Changes to a minibinder against ARR22

The target was the two-component response regulator ARR22 from Phaseoleae: MEGQSSNKRKAIAEPEWDYEFSALVVEEDADVRMAHKEILTLVGARTCDTVGNGQEAVNLHLNGKTFDLILMDFDMPGGDGFVTTNKLRSMGVHSLILSVSGPCSQDTVQRFLKEIPIDGHYIKPLTVQMLQEALQKLNLKP

The starting binder was: MRKDEREIKLFKFYLRATKKTIKKLAKMAENGDIDEEIIEILLKSIWNIILVEIYLFKRFIKRRKKER

Predicted complex (target, then binder):
Amino acid sequence: MEGQSSNKRKAIAEPEWDYEFSALVVEEDADVRMAHKEILTLVGARTCDTVGNGQEAVNLHLNGKTFDLILMDFDMPGGDGFVTTNKLRSMGVHSLILSVSGPCSQDTVQRFLKEIPIDGHYIKPLTVQMLQEALQKLNLKP
Amino acid sequence: MRKDEREIKLFKFYLRATKKTIKKLAKMAENGDIDEEIIEILLKSIWNIILVEIYLFKRFIKRRKKER
């Protein structure tokens, strides 16, 4: 019955003004970027920053920003999402990175999971159910 | 932005995604392009969008009841 004690508190934690998790959306398409930010907010993101490319994501981290969850677009040109994910990991970023892409084969998805240091992959459009499922697996609770 | 405005904006986004997906399926049918795996992915995408639309609708209705 754990859900109830954590329901209202990770209790020992002091400030509870922002409650859930911090998120970063890395997405070139403005409509998708907005939709992903809004759906993350719906599932309980305390904060959700957005950037339009991998370099901006790296710059946020160089400036000291940290995130619990990163939604990484794998449709960006030139493999920018792949390159950025590897770069962030090399910088010591341990955020949960969930990649997203348009329709692709299951073989391609398995290749991403095997070769790129992500924690999961989803086919666009991203849904509330997908996010809730991912957060449960990663012990992040709304 | 108001919470109901956010939910409506998301609903419209998913509605546009549905239209794009249906358009792609129609184009594949028109061209005789039988890629069974991609067709399945597109159909699953439509189903997942319906689930999100139902979720957003339930939230919208619940909020309206609170405002009364």
């Amino acid at each position: 019955m754990e859900g109830q004690s954590s329901n209202k508190r990770k209790a020992i934690a002091e400030p509870e003004w922002d409650y859930e998790f911090s998120a970063l959306v890395v997405e070139e398409d403005a409509d998708v970027r907005m939709a992903h930010k809004e759906i993350l907010t719906l599932v309980g993101a305390r904060t959700c920053d957005t950037v339009g490319n991998g370099q901006e994501a790296v710059n946020l981290h160089l400036n000291g920003k940290t995130f619990d969850l990163i939604l990484m677009d794998f449709d960006m040109p030139g493999g920018d999402g792949f390159v950025t994910t590897n770069k962030l990991r090399s910088m010591g970023v341990h955020s949960l990175i969930l990649s997203v892409s348009g329709p692709c084969s299951q073989d391609t998805v398995q290749r991403f999971l095997k070769e790129i240091p992500i924690d999961g992959h989803y086919i666009k459009p991203l849904t509330v159910q997908m996010l809730q499922e991912a957060l449960q697996k990663l012990n992040l609770k709304p | 932005m108001r919470k109901d405005e956010r939910e409506i904006k998301l609903f419209k986004f998913y509605l546009r995604a549905t239209k794009k997906t249906i358009k792609k399926l129609a184009k594949m049918a028109e061209n005789g392009d039988i890629d069974e795996e991609i067709i399945e992915i597109l159909l699953k995408s439509i189903w997942n969008i319906i689930l999100v639309e139902i979720y957003l609708f339930k939230r919208f209705i619940k909020r309206r009841k609170k405002e009364r």

All structures and binding outcomes here were estimated computationally, and none was measured.

1. The R6Q+Y14L+R16E variant was predicted to lose much of its affinity. On the binder's first helix, Arg6 had formed a salt bridge with target Glu38, while Tyr14 had packed against target Ile39, Pro125 and Leu126 and hydrogen-bonded to the Leu126 backbone. Binder Arg16 had only brushed target Asp31. The variant could not be placed reliably, but losing the salt bridge, losing the tyrosine and putting an acid near Asp31 were all plausible causes.

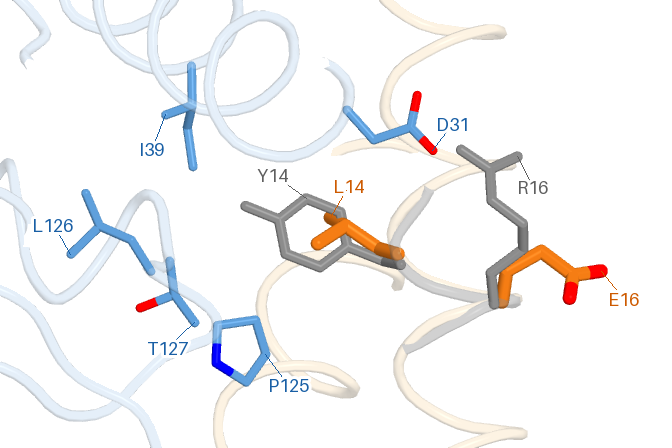
Y14L and R16E laid onto the parent pose near target Asp31, Ile39, Pro125 and Leu126, with old side chains gray, new ones orange and target residues blue. Dashes in these pictures mark polar contacts in a single prediction; the description keeps to bonds found in a majority of the models.

2. Modelling placed Y14L+I41E+L42W below the parent sequence, and no dependable pose emerged. Besides removing the Tyr14 hydrogen bond, it altered the binder's second helix, where Ile41 had packed against target Pro103 and Leu42 had grazed it. A charged glutamate probably suited that nonpolar ring poorly, though the changes could not be separated.

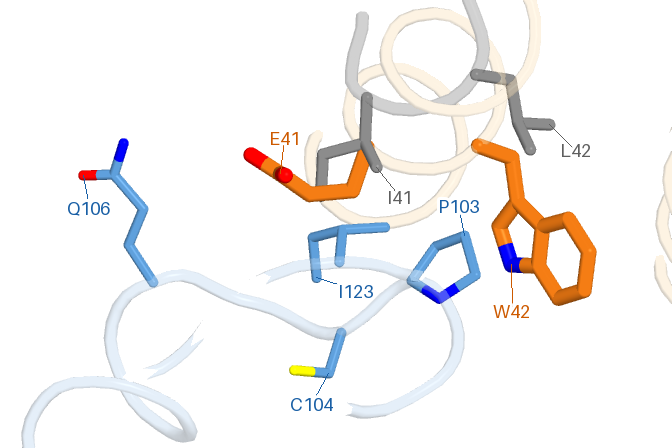
I41E and L42W with target Pro103, Cys104, Gln106 and Ile123.

3. The predicted outcome of F13K+N48T was a large loss. Phe13, on the binder's first helix, had lain against target Asp31, Val32 and Ala35, whereas Asn48 on the second had hardly reached target Thr127 and Met130. The variant's pose was uncertain, but replacing a well-packed ring with a flexible, charged lysine seemed the likelier cause.

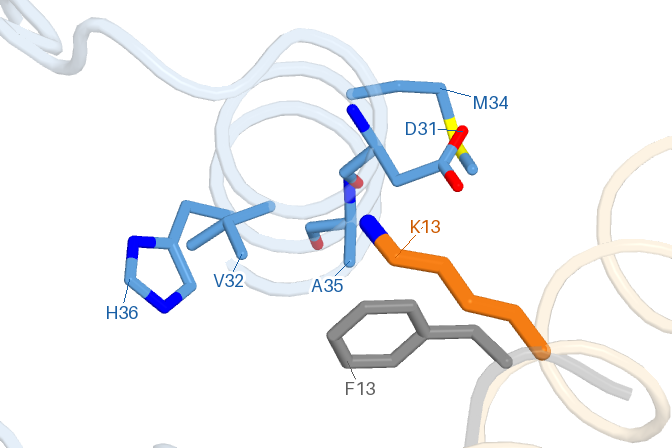
F13K laid onto the parent pose near target Asp31, Val32 and Ala35.

4. The T21Y+L42T variant gained greatly in predicted affinity and became the parent sequence. Thr21, on the binder's first helix, had made no lasting contact. Tyrosine there packed against target Pro103 and hydrogen-bonded to the target's Lys124 backbone, while binder position 42 still only skimmed Pro103. The longer reach of Tyr21 was the natural explanation, although it was not tested alone.

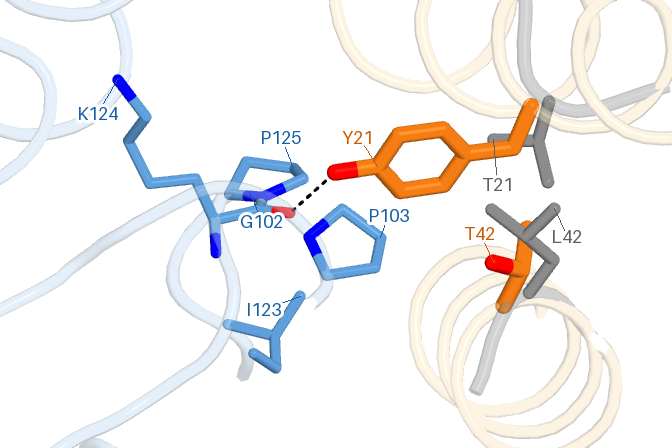
T21Y and L42T with target Pro103, Ile123, Lys124 and Pro125.

5. Prediction put A17Y+N31S+S45Q above the parent sequence, and all three changes were kept. On the binder's first helix, Tyr17 retained alanine's contact with target Pro125 and added Val32, while position 31 stayed off the interface. On the second, Ser45 had scarcely met target Ile123, but glutamine packed against it and hydrogen-bonded to the backbone of Ile123, Lys124 and Pro125. A long amide suits exposed loop backbone, which may have helped. Binder Arg16 also gained a salt bridge with target Asp31.

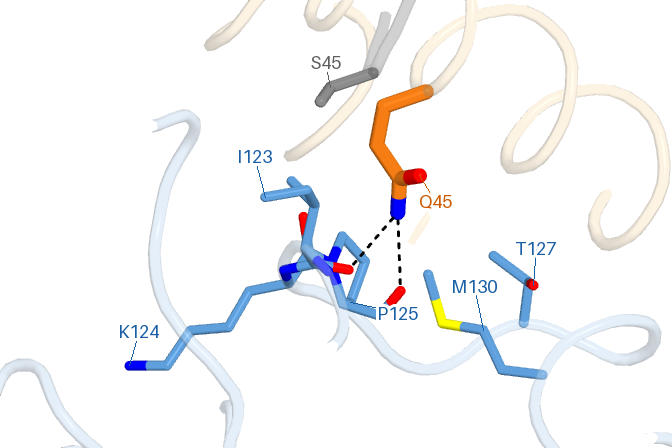
S45Q with target Ile123, Lys124, Pro125 and Met130.

6. For E7K+Q45R+L56V, the computed outcome was a large loss, with no trustworthy pose. Binder Glu7 (first helix) and Leu56 (second) had made only glancing contact with target Leu42, so suspicion fell on binder Gln45 and its backbone hydrogen bonds. Arginine is longer, charged and unable to accept hydrogen bonds, and may not have fitted against that loop.

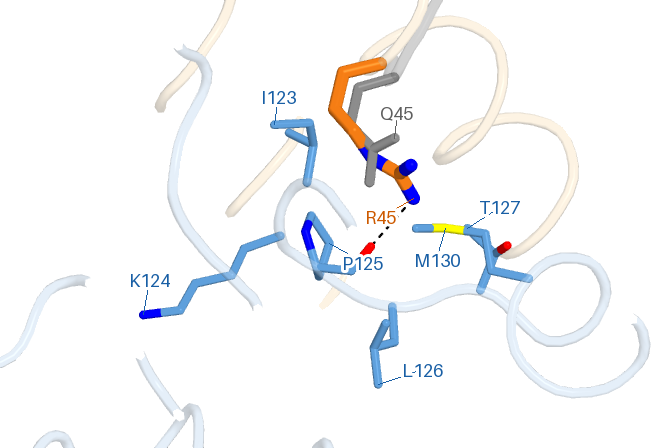
Q45R with target Ile123, Lys124, Pro125 and Leu126.

7. The Y17F+V52G variant was predicted to keep about the same affinity and was not adopted. Binder Phe17 met target Val32 and Pro125 just as tyrosine had, suggesting that the hydroxyl was dispensable. Glycine in the second helix gave up most of valine's packing on target Thr127, perhaps offset by binder Tyr14 reaching Thr127 and binder Gln45 reaching target Lys124 and Met130.

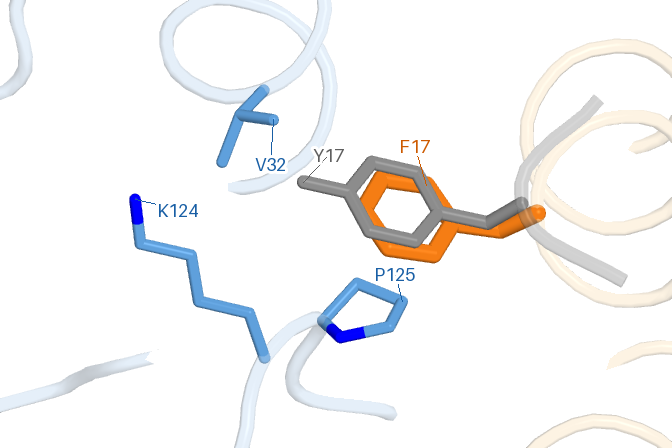
Y17F with target Val32, Lys124 and Pro125.

8. I38M+I49V came out level with the parent sequence in the modelling, so the parent stayed. On the binder's second helix, Met38 preserved the packing on target Pro103 and Cys104, and Val49 that on Pro125, as might be expected of swaps between nonpolar side chains. Binder Arg16 lost its salt bridge with target Asp31 at no evident cost.

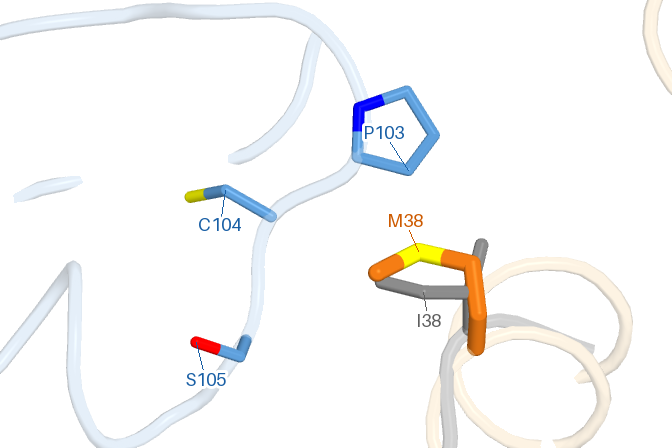
I38M with target Pro103, Cys104 and Ser105.

9. The predicted outcome of K24E+I49L was an improvement, and it became the parent sequence. Binder Lys24, on the first helix, had touched target Pro103, but glutamate made no lasting contact. Binder Leu49 stayed on target Pro125. Binder Tyr14 gained packing on target Leu126 and Thr127, and binder Gln45 reached target Met130 while losing its Lys124 hydrogen bond. Leucine's different shape may have let its neighbours settle, but the contacts did not clearly explain the gain.

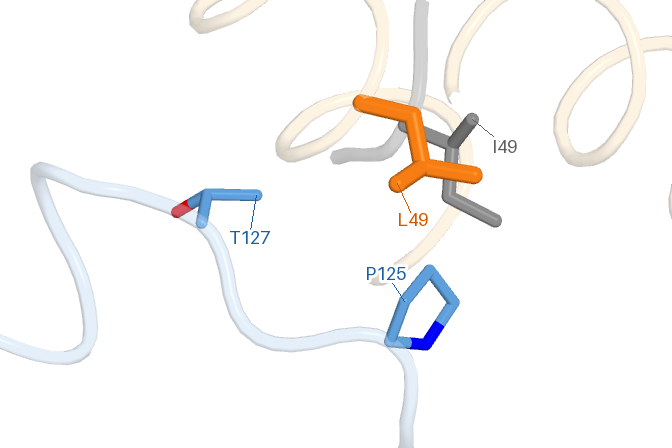
I49L with target Pro125 and Thr127.

10. The T42W+N48H+K58I variant was expected to lose affinity. Along the binder's second helix, Trp42 packed on target Pro103, His48 kept asparagine's contact with target Met130, and position 58 remained out of contact. However, binder Ile38 left Pro103, binder Ile41 left target Ile123, and binder Arg6 stopped packing on target Glu38. The bulky tryptophan may have crowded its neighbours.

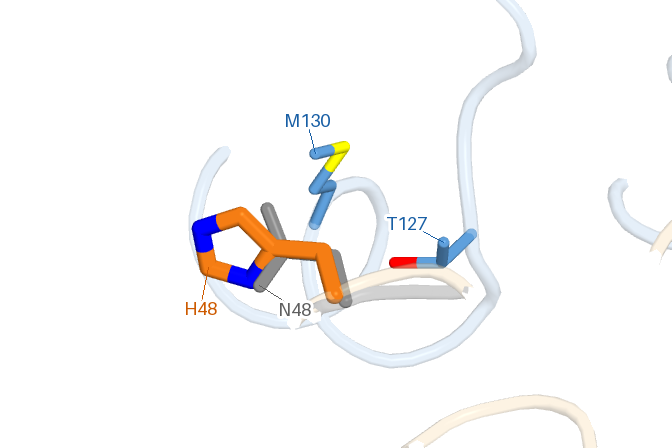
N48H with target Thr127 and Met130.

11. Modelling ranked E37D+L49A+K62E, all on the binder's second helix, below the parent sequence. Glu37 had packed on target Ser105 and hydrogen-bonded to the target's Gln106 backbone, and the shorter aspartate did neither. Ala49 barely reached target Pro125, and position 62 made no contact either way. The pose shifted, giving binder Gln45 extra contacts but costing binder Phe13, Tyr14 and Tyr17 some packing. Both shortened side chains probably left gaps.

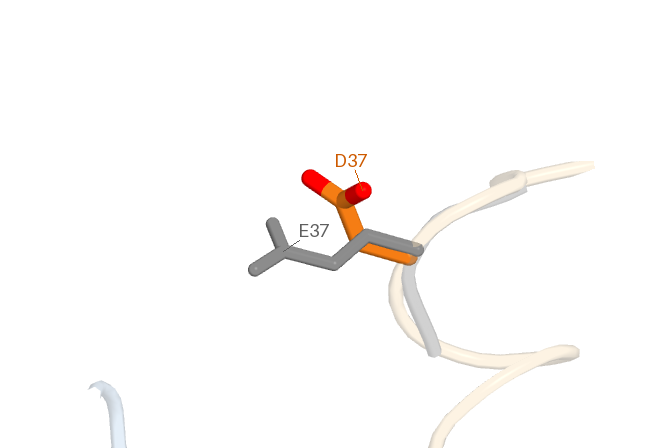
E37D with the old binder laid onto the new pose and no target residue close enough to draw.

12. With F13V+I38L, the predicted outcome was a loss. Binder Val13 still touched target Asp31, Val32 and Ala35 but missed Pro125, which phenylalanine had reached in this parent. Binder Leu38 stayed on target Pro103 and Cys104. Binder Leu10, Tyr14 and Gln45 lost their respective contacts with target Glu38, Ile39 and Met130. Together with round 3, this suggested that position 13 needed a large ring.

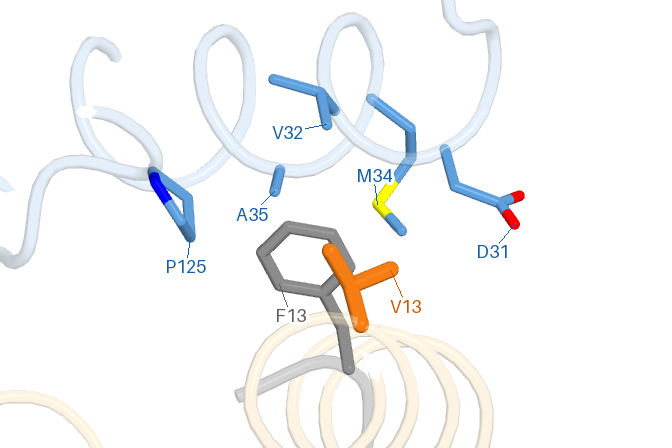
F13V with target Asp31, Val32, Ala35 and Pro125.

13. The L51E+F60I variant held roughly the same predicted affinity and was not carried forward. On the binder's second helix, position 51 only grazed target Gln129 before and after, and position 60 never made steady contact, which probably explained the tolerance. Binder Gln45 lost touch with target Met130.

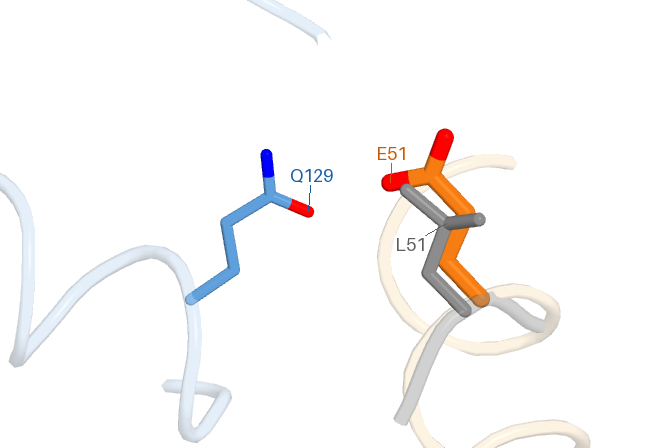
L51E with target Gln129.

14. Prediction placed Y21M+Y55V level with the parent sequence, which was retained. Binder Met21 still packed on target Pro103 but lacked the hydrogen bond to Lys124, so covering the proline may have mattered more than that bond. On the second helix, Val55 lost tyrosine's contacts with target Ile12 and Val128 without a clear penalty. Smaller shifts included binder Arg6 reaching target Leu42 and binder Tyr14 leaving target Ile39.

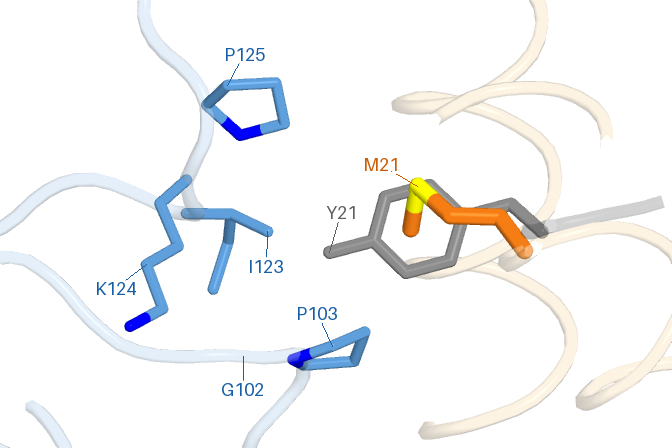
Y21M with target Pro103, Lys124 and Pro125.

15. The computed outcome of E7T+E37P+Y55L was a loss. Binder position 7 stayed clear of the target, Pro37 gave up target Ser105 and Gln106, and Leu55 gave up target Ile12 and Val128. Binder Ile41 picked up Ser105, while binder Leu10 left target Glu38. Since round 14 had tolerated losing Tyr55, position 37 was the stronger suspect, and proline can also distort a helix.

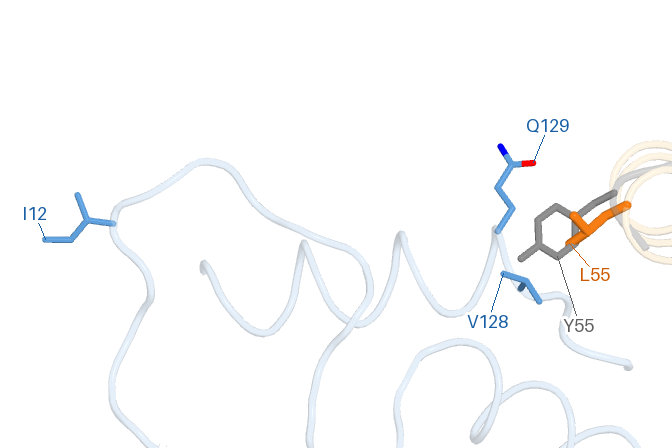
Y55L with target Ile12, Val128 and Gln129.

16. The E7S+Y14L+K62R variant lost heavily in predicted affinity. Binder positions 7 and 62 had no steady contacts before or after. Binder Tyr14 had packed on target Ile39, Pro125, Leu126 and Thr127 and bonded to the Leu126 backbone, whereas leucine merely brushed Pro125. Binder Gln45 traded target Met130 for a bond to Lys124, and binder Tyr55 left target Val128. Every variant carrying Y14L had fared worse, pointing to the lost ring and hydroxyl.

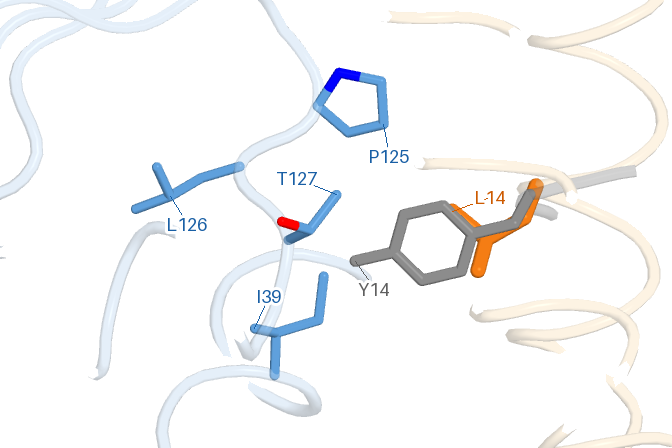
Y14L with target Ile39, Pro125, Leu126 and Thr127.

The best design came from round 9 and carried A17Y+T21Y+K24E+N31S+L42T+S45Q+I49L. It had a confidently modelled interface and was predicted to bind far better than the start: MRKDEREIKLFKFYLRYTKKYIKELAKMAESGDIDEEIIEITLKQIWNLILVEIYLFKRFIKRRKKER

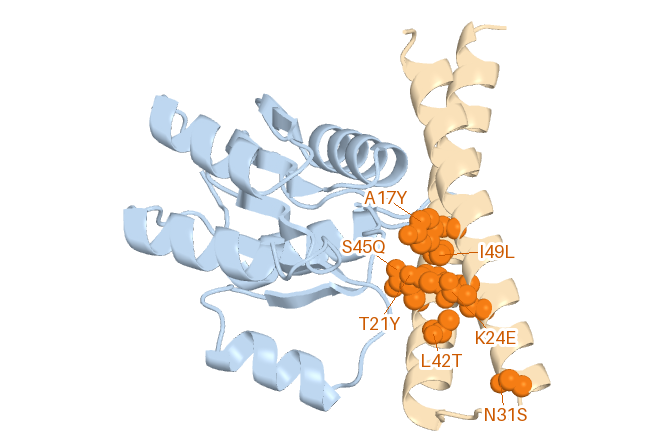
The final complex, with the target pale blue, the binder pale orange and the changed side chains as orange spheres.

The predictions favored covering the target's loop prolines, Pro103 and Pro125, while hydrogen-bonding to nearby backbone. On the binder's first helix, that meant phenylalanine at 13, tyrosine at 14, an aromatic ring at 17 and a long side chain such as tyrosine or methionine at 21. Binder Arg6 and Leu10 extended the interface along the target helix bearing Glu38. On the second helix, the models favored glutamate at 37 and glutamine at 45 for reaching target backbone, with nonpolar residues at 38, 41 and 49, where leucine featured in the best design. Binder positions 51, 52, 55 and 60 appeared more forgiving.

Predicted losses came with smaller side chains at binder positions 13 and 14, charges at 13, 41 or 45, aspartate or proline at 37, tryptophan at 42 and alanine at 49. Because every round combined changes, these preferences remained inferences, with Tyr14 the best supported.